The binder covers a patch of beta strands and adjoining loops on a DUF2283 domain-containing protein from a marine sediment metagenome. This surface mixes acidic side chains with tyrosines and aliphatic residues, and the binder is an antibody Fv with a heavy and a light chain.

Target sequence: MIKHVEYDRKANAIYIYFSDKAVAHTKKLDDMRYIDYDSEDAIVGVELLRVNDAVITDNLPNRAEIERALANKGIRAYA

Starting design: VH: DVQLQESGPGLVKPSQSLSLTCSVTGYEINRIHFWSWIRQFPGNKLEWMGYIIVGDDTDFNPSLKSRFSITRDTSKNQFFLKLNSVTTEDTATYYCTRIQFGSYAMDFWGQGTSVTVSS VL: DIQLTQTTSSLSASLGDRVTISCRASQDISNELNWYQQKPDGTVKLLIYYASKLYSGVPSRFTASGSGRDYSLAISNLEQEDIATYFCQQYNGDVLTFGGGTKLEIK

Predicted starting complex, target first:
């Protein structure tokens, strides 16, 4: 469940928060997409870079929820 | 744990360039957070100098004009400051920091490095 | 540039006291203000972000409040480790600026 979405148009980036827990490790999907996990391997957040063109949502956790959040911000998403 | 450490010369002559390195461990610098230089003058006044973000875009304090630049080397997980044409007024302790995305809070600081500009 | 004024440059208090440090902005900054602690050895740590939110790992005896132009940091049950200079910083403007600092001493 998404708690909060931080979008900075100048930085061209979005961080999607799922919890307030500390980040213990990170999975790099590619240079534009990272998934942060807590020490119990629960999702903390999703980091999306260079979002002004489009965001690839393949392999993102809670993909449908994220796609709706991106759409609410006017950001295009692809599979 | 995220750690930042400044390195570089402690003494620079007027009119020369100051170059400093910030070495980062525990976090990749090519991610969402910003990487920044702060300096503290004698008398404790803090001044934000500028930051670099993913994609190598930068933003600088206008007080530094064209004298200041920030670059980075993501393969070494380091970022750099260069300040040209220094004067004694550039004598300060220089800190590198991480600026947290969203809150613009400097959540990690290096220990600081003292730089004196003197003939 | 948005100026931040910490009117009190130095204050003294006793262990166990509560102190309040003020920061006033030259214009409304909409809670876009952070607080830092600088120890005598130069080590700097973030305490508070977005005017009132406690940074992870910071003791709950640190609290902060404010709105508009006027912000404050309060420290309850002062401990020896609280000897430091405290700075506010805003990010409402394009240029990040700091207050002049308030040095806390324990007598």
């Amino acid at each position: 469940m998404i708690k909060h979405v931080e979008y900075d148009r100048k930085a061209n980036a979005i961080y999607i928060y799922f919890s307030d827990k500390a980040v213990a490790h990170t999975k790099k999907l590619d240079d534009m997409r990272y998934i942060d996990y807590d020490s119990e391997d629960a999702i903390v957040g999703v980091e999306l870079l260079r979002v002004n063109d489009a965001v690839i949502t393949d392999n993102l956790p809670n993909r449908a929820e994220i796609e709706r959040a991106l759409a609410n911000k006017g950001i295009r998403a692809y599979a | 744990d995220v750690q930042l450490q400044e390195s570089g010369p402690g003494l620079v002559k007027p009119s020369q360039s100051l170059s400093l390195t910030c070495s980062v461990t525990g976090y990749e610098i090519n991610r969402i957070h910003f990487w920044s230089w702060i300096r503290q003058f004698p008398g404790n006044k803090l001044e934000w100098m500028g930051y670099i973000i993913v994609g190598d875009d930068t933003d600088f304090n206008p007080s530094l004009k064209s004298r200041f630049s920030i670059t980075r080397d993501t393969s070494k997980n380091q970022f750099f400051l260069k300040l040209n044409s220094v004067t004694t007024e550039d004598t300060a302790t220089y800190y590198c920091t991480r600026i947290q995305f969203g809150s613009y809070a400097m959540d990690f600081w290096g220990q600081g490095t003292s730089v004196t500009v003197s003939s | 540039d948005i100026q931040l004024t910490q009117t009190t440059s130095s204050l003294s208090a006793s262990l166990g006291d509560r102190v309040t440090i003020s920061c006033r902005a030259s214009q409304d900054i909409s809670n876009e203000l952070n607080w830092y602690q600088q120890k005598p050895d130069g080590t700097v740590k973030l305490l508070i972000y977005y005017a009132s939110k406690l940074y992870s790992g910071v003791p709950s005896r640190f609290t902060a409040s404010g709105s508009g132009r006027d912000y404050s940091l309060a420290i309850s049950n002062l401990e020896q480790e609280d000897i430091a200079t405290y700075f506010c910083q805003q990010y409402n403007g394009d240029v990040l600026t700091f207050g002049g600092g308030t040095k806390l001493e324990i007598k």

Residues are numbered sequentially along each chain, not by an antibody scheme. All structures and binding effects here are computed predictions, not measurements. Each round mutates the working design, the best one so far.

What happens with heavy R31S+F101K? In CDR-H1, R31 forms salt bridges with target D36 and E47, hydrogen-bonds to T26 and rests against Y34. In CDR-H3, F101 lies across target E6, D8, A13, I14 and Y15. The predicted effect is strongly negative, and the complex cannot be modelled reliably. Losing a charge partner and a broad aromatic contact together probably removes too much, though their shares cannot be separated.

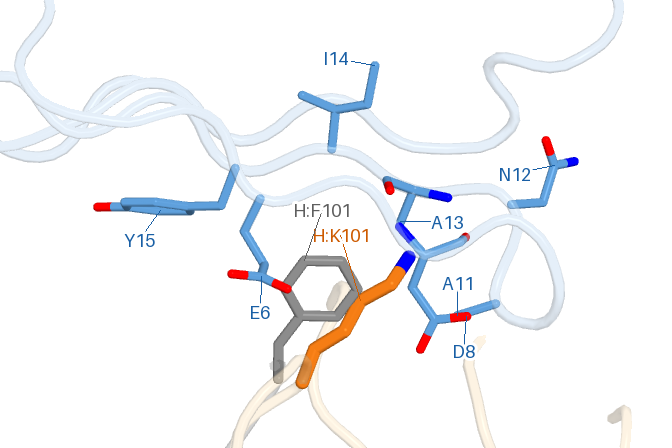
Heavy F101K, laid onto the earlier pose, near target E6, D8 and Y15, with the old side chain gray, the new one orange and target residues blue. Each close-up shows one of several predicted models, with close polar atoms joined by dashes; the discussion ignores those that don't recur across predictions.

How does heavy V54L+G55E fare in CDR-H2? V54 sits against target L49, and G55 only grazes target R50. The pair is predicted to be neutral, so the working design stands. L54 keeps the L49 contact, and E55 makes a salt bridge with R50. That ion pair may repay little more than the cost of stripping water from its charges.

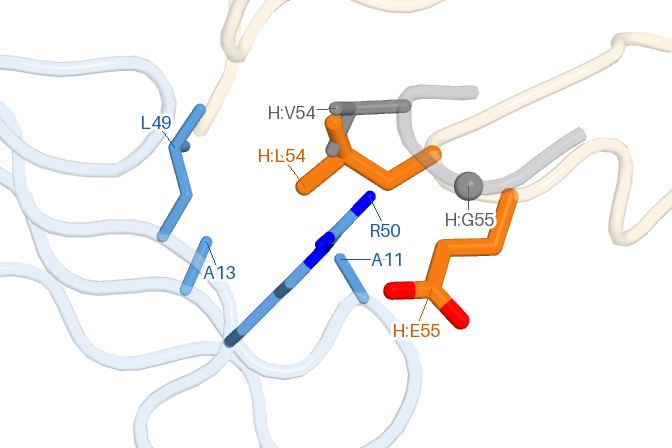
Heavy V54L+G55E beside target L49 and R50.

What about heavy G55N+D57Y in the same loop? G55 lies at the fringe of target R50, and D57 has no lasting contact. This combination is predicted to be beneficial and becomes the working design. N55 hydrogen-bonds to the backbone of target K10, while Y57 lies against that lysine. Heavy Y104 gains a hydrogen bond to K10, and heavy D59 loses its salt bridge to it. A backbone bond and a ring beside the lysine seem to outweigh the ion pair, though neither mutation is tested alone.

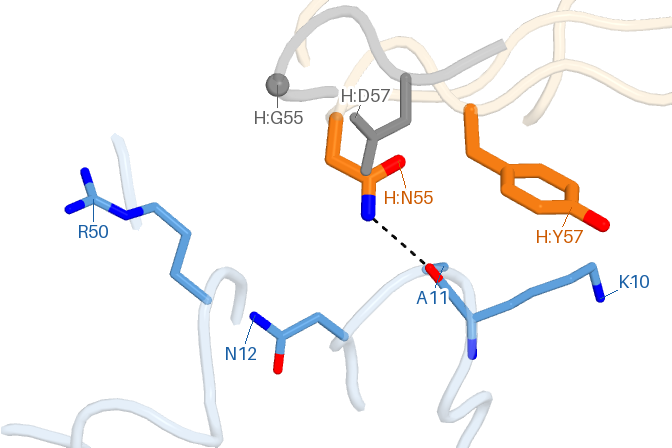
Heavy G55N+D57Y near target K10, A11 and R50.

What follows from heavy R31H+F101W? R31 pairs with target D36 and E47 and touches Y34, while F101 covers the strands from target E6 to Y15. The calculation strongly disfavors the pair and finds no dependable binding arrangement. Histidine is shorter than arginine and mostly uncharged, and tryptophan may be too bulky, so either could be responsible.

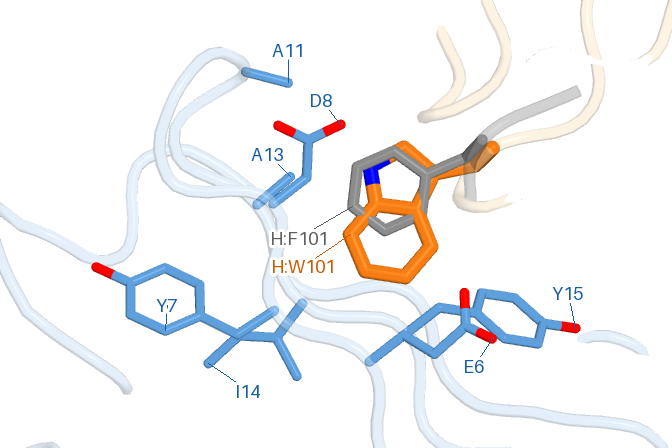
Heavy F101W with target E6, D8, A13 and Y15.

And heavy R31W+F101W, which replaces the same salt-bridging arginine and strand-covering phenylalanine? This is predicted to be highly deleterious, again with no trustworthy model of the complex. Tryptophan offers ample surface but no charge to pair with target D36 and E47. Because F101W accompanies both this mutation and R31H, its own effect remains unknown.

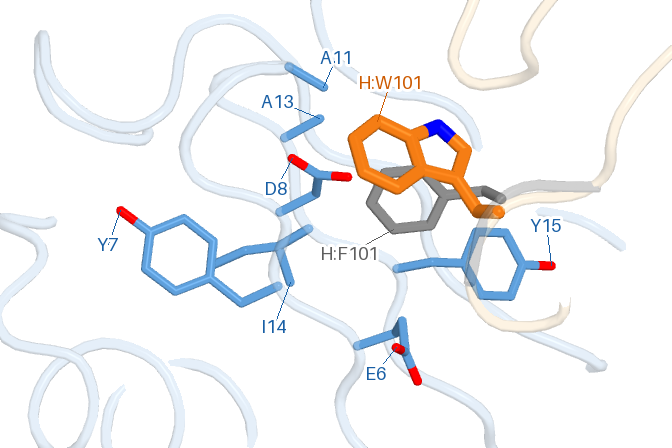
Heavy F101W, placed onto the earlier pose, near target E6, D8 and Y15.

What do heavy I99L + light L96F do? These residues belong to CDR-H3 and CDR-L3, and neither holds a consistent contact with the target. The calculation favors the pair, and both mutations join the working design. The new side chains make no persistent target contact either, so contacts do not explain the gain. Better support of the loops from behind is one possibility.

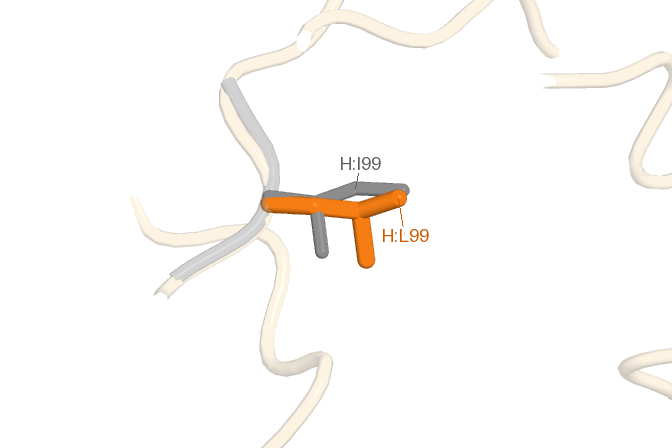
Heavy I99L, with no target residue close enough to draw.

How does heavy F101I compare, putting a branched side chain where the ring meets target E6, D8, A13, I14 and Y15? Its predicted effect is negative, and F101 stays. Isoleucine still touches E6 and D8 but loses A13, I14 and Y15. Being hydrophobic is apparently not enough without the ring's reach and flat face.

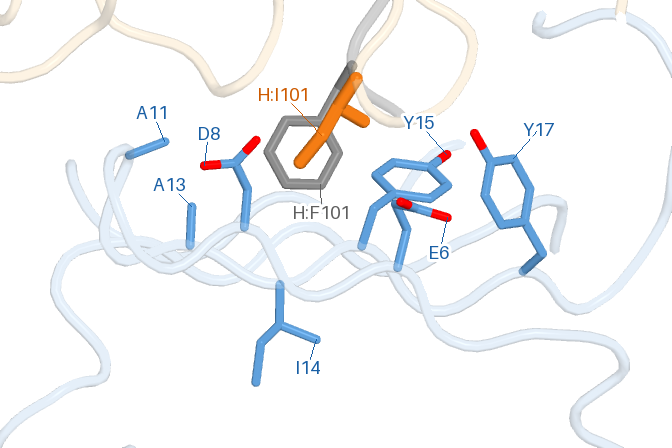
Heavy F101I among target E6, D8, A13, I14 and Y15.

What is the effect of heavy F34L, at a CDR-H1 residue that rests on target A11? It is predicted to be severely deleterious. L34 no longer holds onto the target, and two contacts with target K10 also disappear: one from heavy Y51 and the hydrogen bond from heavy Y104. The phenylalanine may help seat this whole target loop, which would make it more valuable than its modest contact suggests.

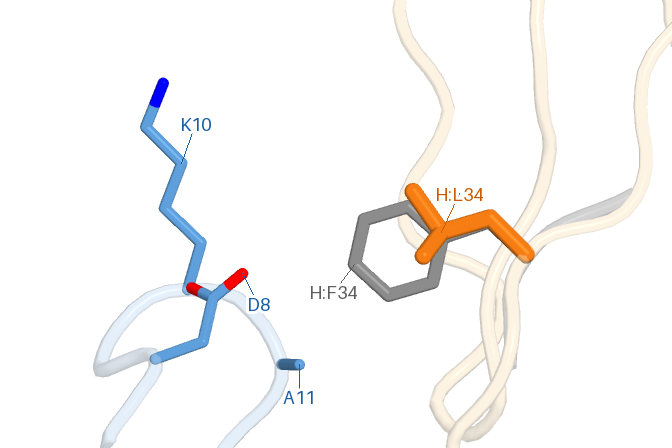
Heavy F34L near target D8, K10 and A11.

What comes of heavy Y27R+R31Y, which moves the arginine along CDR-H1? Y27 merely brushes target E47, whereas R31 bridges to D36 and E47 and leans on Y34. The swap is heavily disfavored by the calculation. R27 meets target V23 rather than an acid, and Y31 only skims T26 and E47. Heavy Y51 and Y104 also lose target K10. Positive charge probably helps only where it can reach the carboxylates.

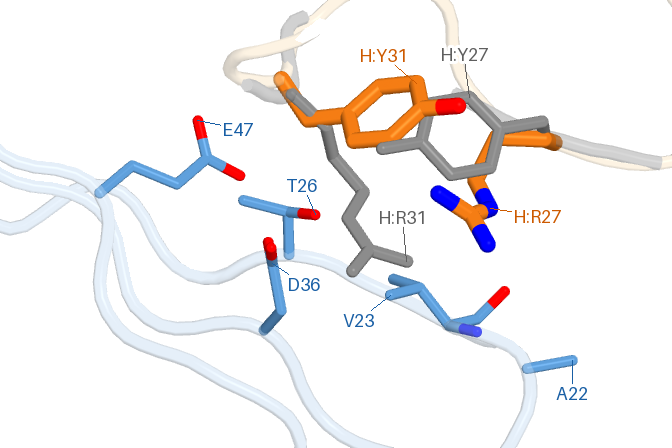
Heavy Y27R+R31Y, with the old binder laid onto the new pose, near target V23, T26, D36 and E47.

Where does heavy Y51R+Y104W lead? Y51, in CDR-H2, lies against target K10, and Y104, in CDR-H3, hydrogen-bonds to target D8 and K10. The predicted effect is negative. R51 brings a positive charge close to the lysine, while W104 loses the hydrogen bonds and hardly reaches D8. Both repulsion and the missing hydroxyl could contribute.

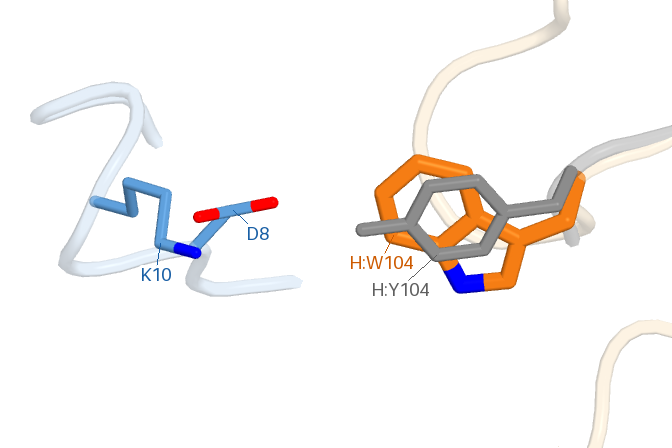
Heavy Y104W beside target D8 and K10.

How about heavy E28L+I32V in CDR-H1? E28 hydrogen-bonds to target Y34. I32 nestles among target A13, Y15, E47 and L49 and makes a backbone hydrogen bond with E47. The calculation disfavors this pair by a wide margin. L28 cannot make the side-chain hydrogen bond and just grazes Y34. V32 keeps the backbone bond and its contacts with E47 and L49, but loses A13 and Y15. An underfilled hydrophobic patch, the lost polar bond, or both may be the cause.

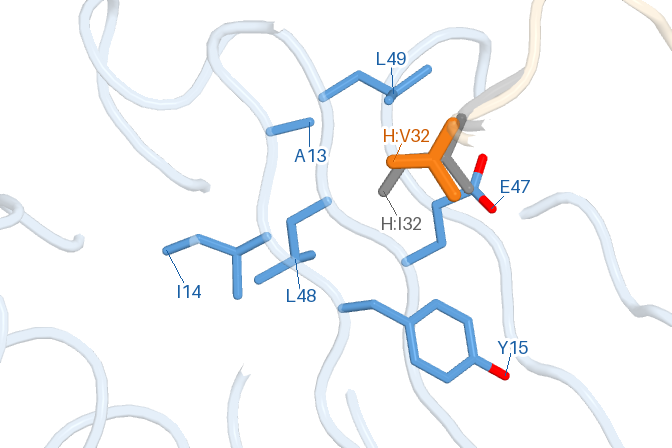
Heavy I32V among target A13, Y15, E47 and L49.

What results from heavy G102S + light S56D? G102, in CDR-H3, is marginally in touch with target E6, as S56, in CDR-L2, is with target A22. The predicted effect is large and negative. S102 now presses against E6, and D56 remains at the margin of A22. These contacts explain little. The loop may need glycine's flexibility, or the added acid may be unwelcome near an acidic surface.

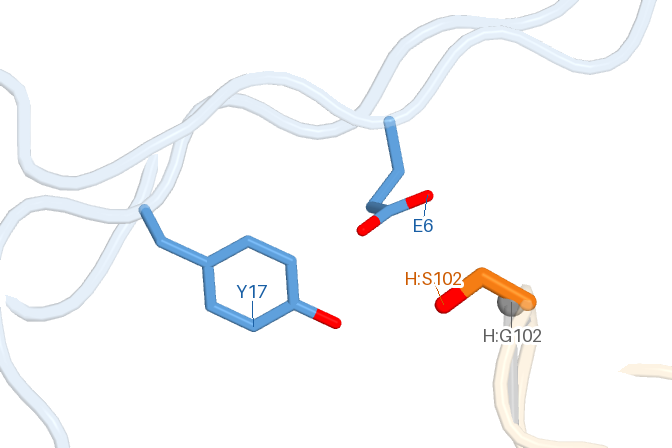
Heavy G102S near target E6 and Y17.

What does heavy I53A do, shortening a CDR-H2 side chain that contacts target K10 and A11? It is predicted to be beneficial and is carried forward. A53 still touches A11, and heavy N55 gains a hydrogen bond to the A11 backbone, although heavy Y51 and Y104 lose their K10 contacts. The smaller residue probably lets the two loops settle together. Those K10 contacts also vanished with F34L and Y27R+R31Y, so their loss alone is unlikely to explain those outcomes.

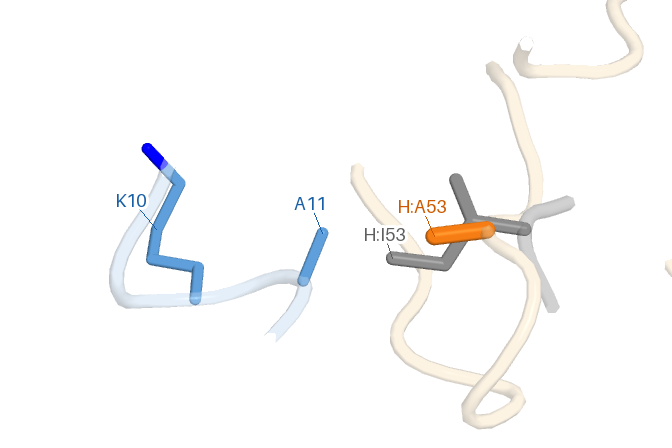
Heavy I53A beside target K10 and A11.

How does heavy F101L fare in place of the ring spanning target E6, D8, A13, I14 and Y15? The calculation strongly disfavors it. Like isoleucine, leucine retains only E6 and D8, which again suggests that reaching across the strands matters. The contacts do not show why its penalty is larger, and the working design has changed between the two rounds.

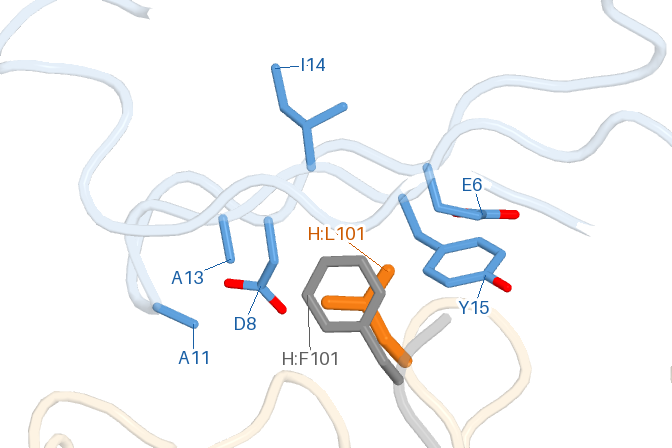
Heavy F101L with target E6, D8, A13, I14 and Y15.

What happens with heavy V54I+Y104S? V54 touches target L49, and Y104 hydrogen-bonds to target D8. Together they are predicted to be deleterious. I54 keeps L49, but S104 falls out of contact, and heavy I32 loses a contact it had with target I14. Serine's hydroxyl is probably too close to the backbone to reach D8. That makes Y104S the likelier cause, though it is not isolated.

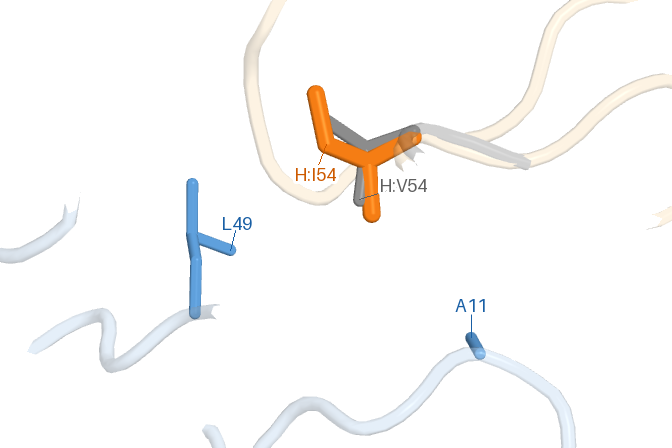
Heavy V54I near target A11 and L49.

What about heavy I32L+F34Y? I32 contacts target A13, I14, Y15, E47 and L49, and F34 rests on target A11. The predicted effect is negative. L32 keeps Y15 and E47, including the backbone bond, but gives up the others. Heavy Y34 trades the A11 contact for a hydrogen bond to target D8, while heavy Y104 loses its own bond to D8. The new hydroxyl thus seems only to replace an existing partner, as hydrophobic contact shrinks.

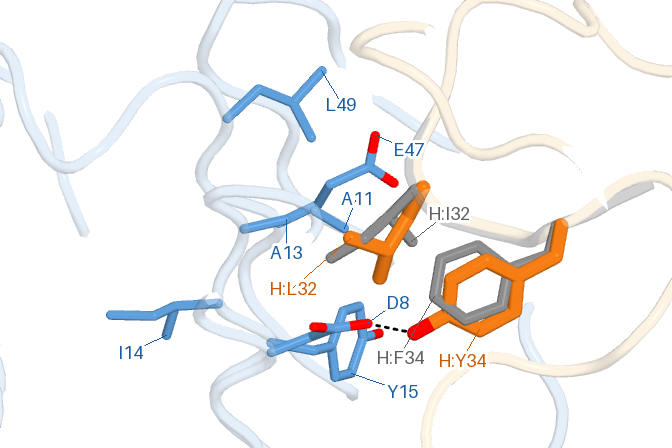
Heavy I32L+F34Y near target D8, A11, Y15, E47 and L49.

How does the calculation treat heavy I32S+F34L, at the same residues that cover the patch around target Y15 and L49 and the loop at A11? The pair is predicted to be highly deleterious, and no reliable bound arrangement emerges. F34L was already costly alone, so serine's share is unclear, though a small polar residue would be expected to suit this hydrophobic patch poorly.

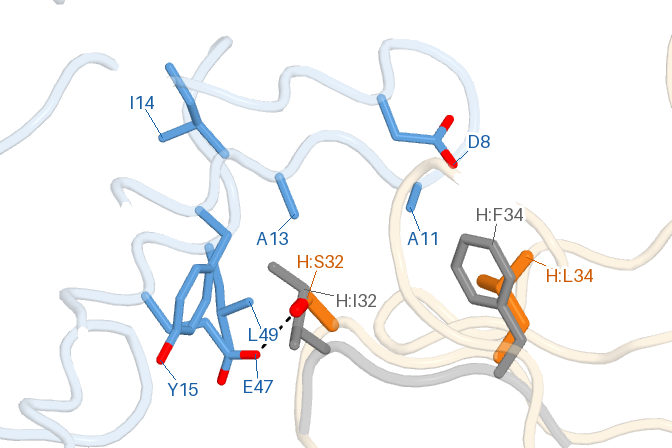
Heavy I32S+F34L near target A11, A13, Y15 and L49.

What does heavy F101M offer at the position covering target E6, D8, A13, I14 and Y15? It is disfavored by the calculation, and phenylalanine remains. Methionine reaches further than the branched residues, keeping A13 and I14 as well as E6 and D8, but misses Y15. All three single replacements lose Y15, which suggests that the ring's contact with this tyrosine matters.

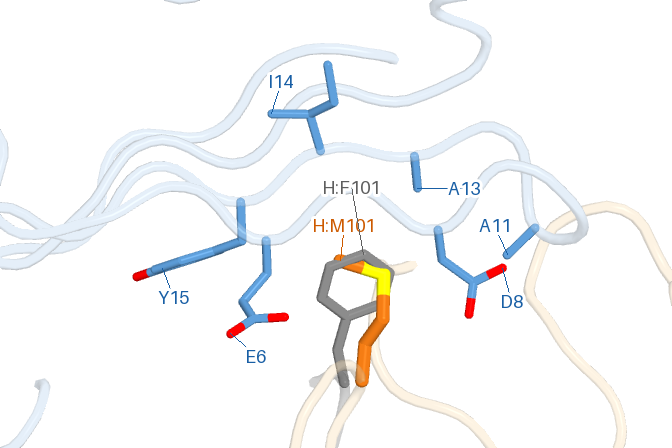
Heavy F101M among target E6, D8, A13, I14 and Y15.

The best design overall carries heavy I53A+G55N+D57Y+I99L and light L96F. It is predicted to be far better than the start, and its interface is modelled with confidence.

Final design: VH: DVQLQESGPGLVKPSQSLSLTCSVTGYEINRIHFWSWIRQFPGNKLEWMGYIAVNDYTDFNPSLKSRFSITRDTSKNQFFLKLNSVTTEDTATYYCTRLQFGSYAMDFWGQGTSVTVSS VL: DIQLTQTTSSLSASLGDRVTISCRASQDISNELNWYQQKPDGTVKLLIYYASKLYSGVPSRFTASGSGRDYSLAISNLEQEDIATYFCQQYNGDVFTFGGGTKLEIK

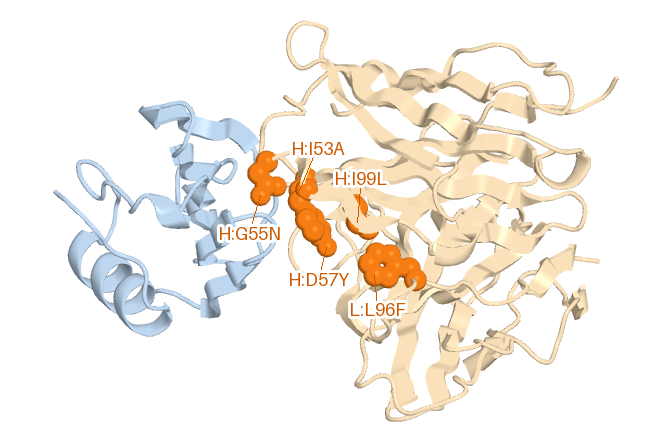
The final complex, with the target pale blue, the binder pale orange and side chains that differ from the start as orange spheres.

For this target, the predictions favor an interface carried by the heavy chain. On the strands, they favor arginine at heavy 31 to pair with target D36 and E47, isoleucine at heavy 32 to fill the patch from A13 and Y15 to L49, and phenylalanine at heavy 101 to span E6 to Y15. Tyrosine at heavy 104 supplies a hydroxyl long enough to reach target D8. The evidence is most direct for F101, since the others were changed only in pairs.

Around target K10 and A11, they favor phenylalanine at heavy 34, a small residue at 53, and asparagine at 55 together with tyrosine at 57, providing backbone hydrogen bonds and cover for the lysine. An aliphatic residue at heavy 54 meets target L49, and heavy L99 with light F96 appears to help indirectly.

The predictions argue against aliphatic replacements for heavy F34 or F101. More tentatively, they discourage removing or moving the charge of heavy R31, reshaping I32, replacing E28, G102 or Y104, and placing a positive charge beside target K10.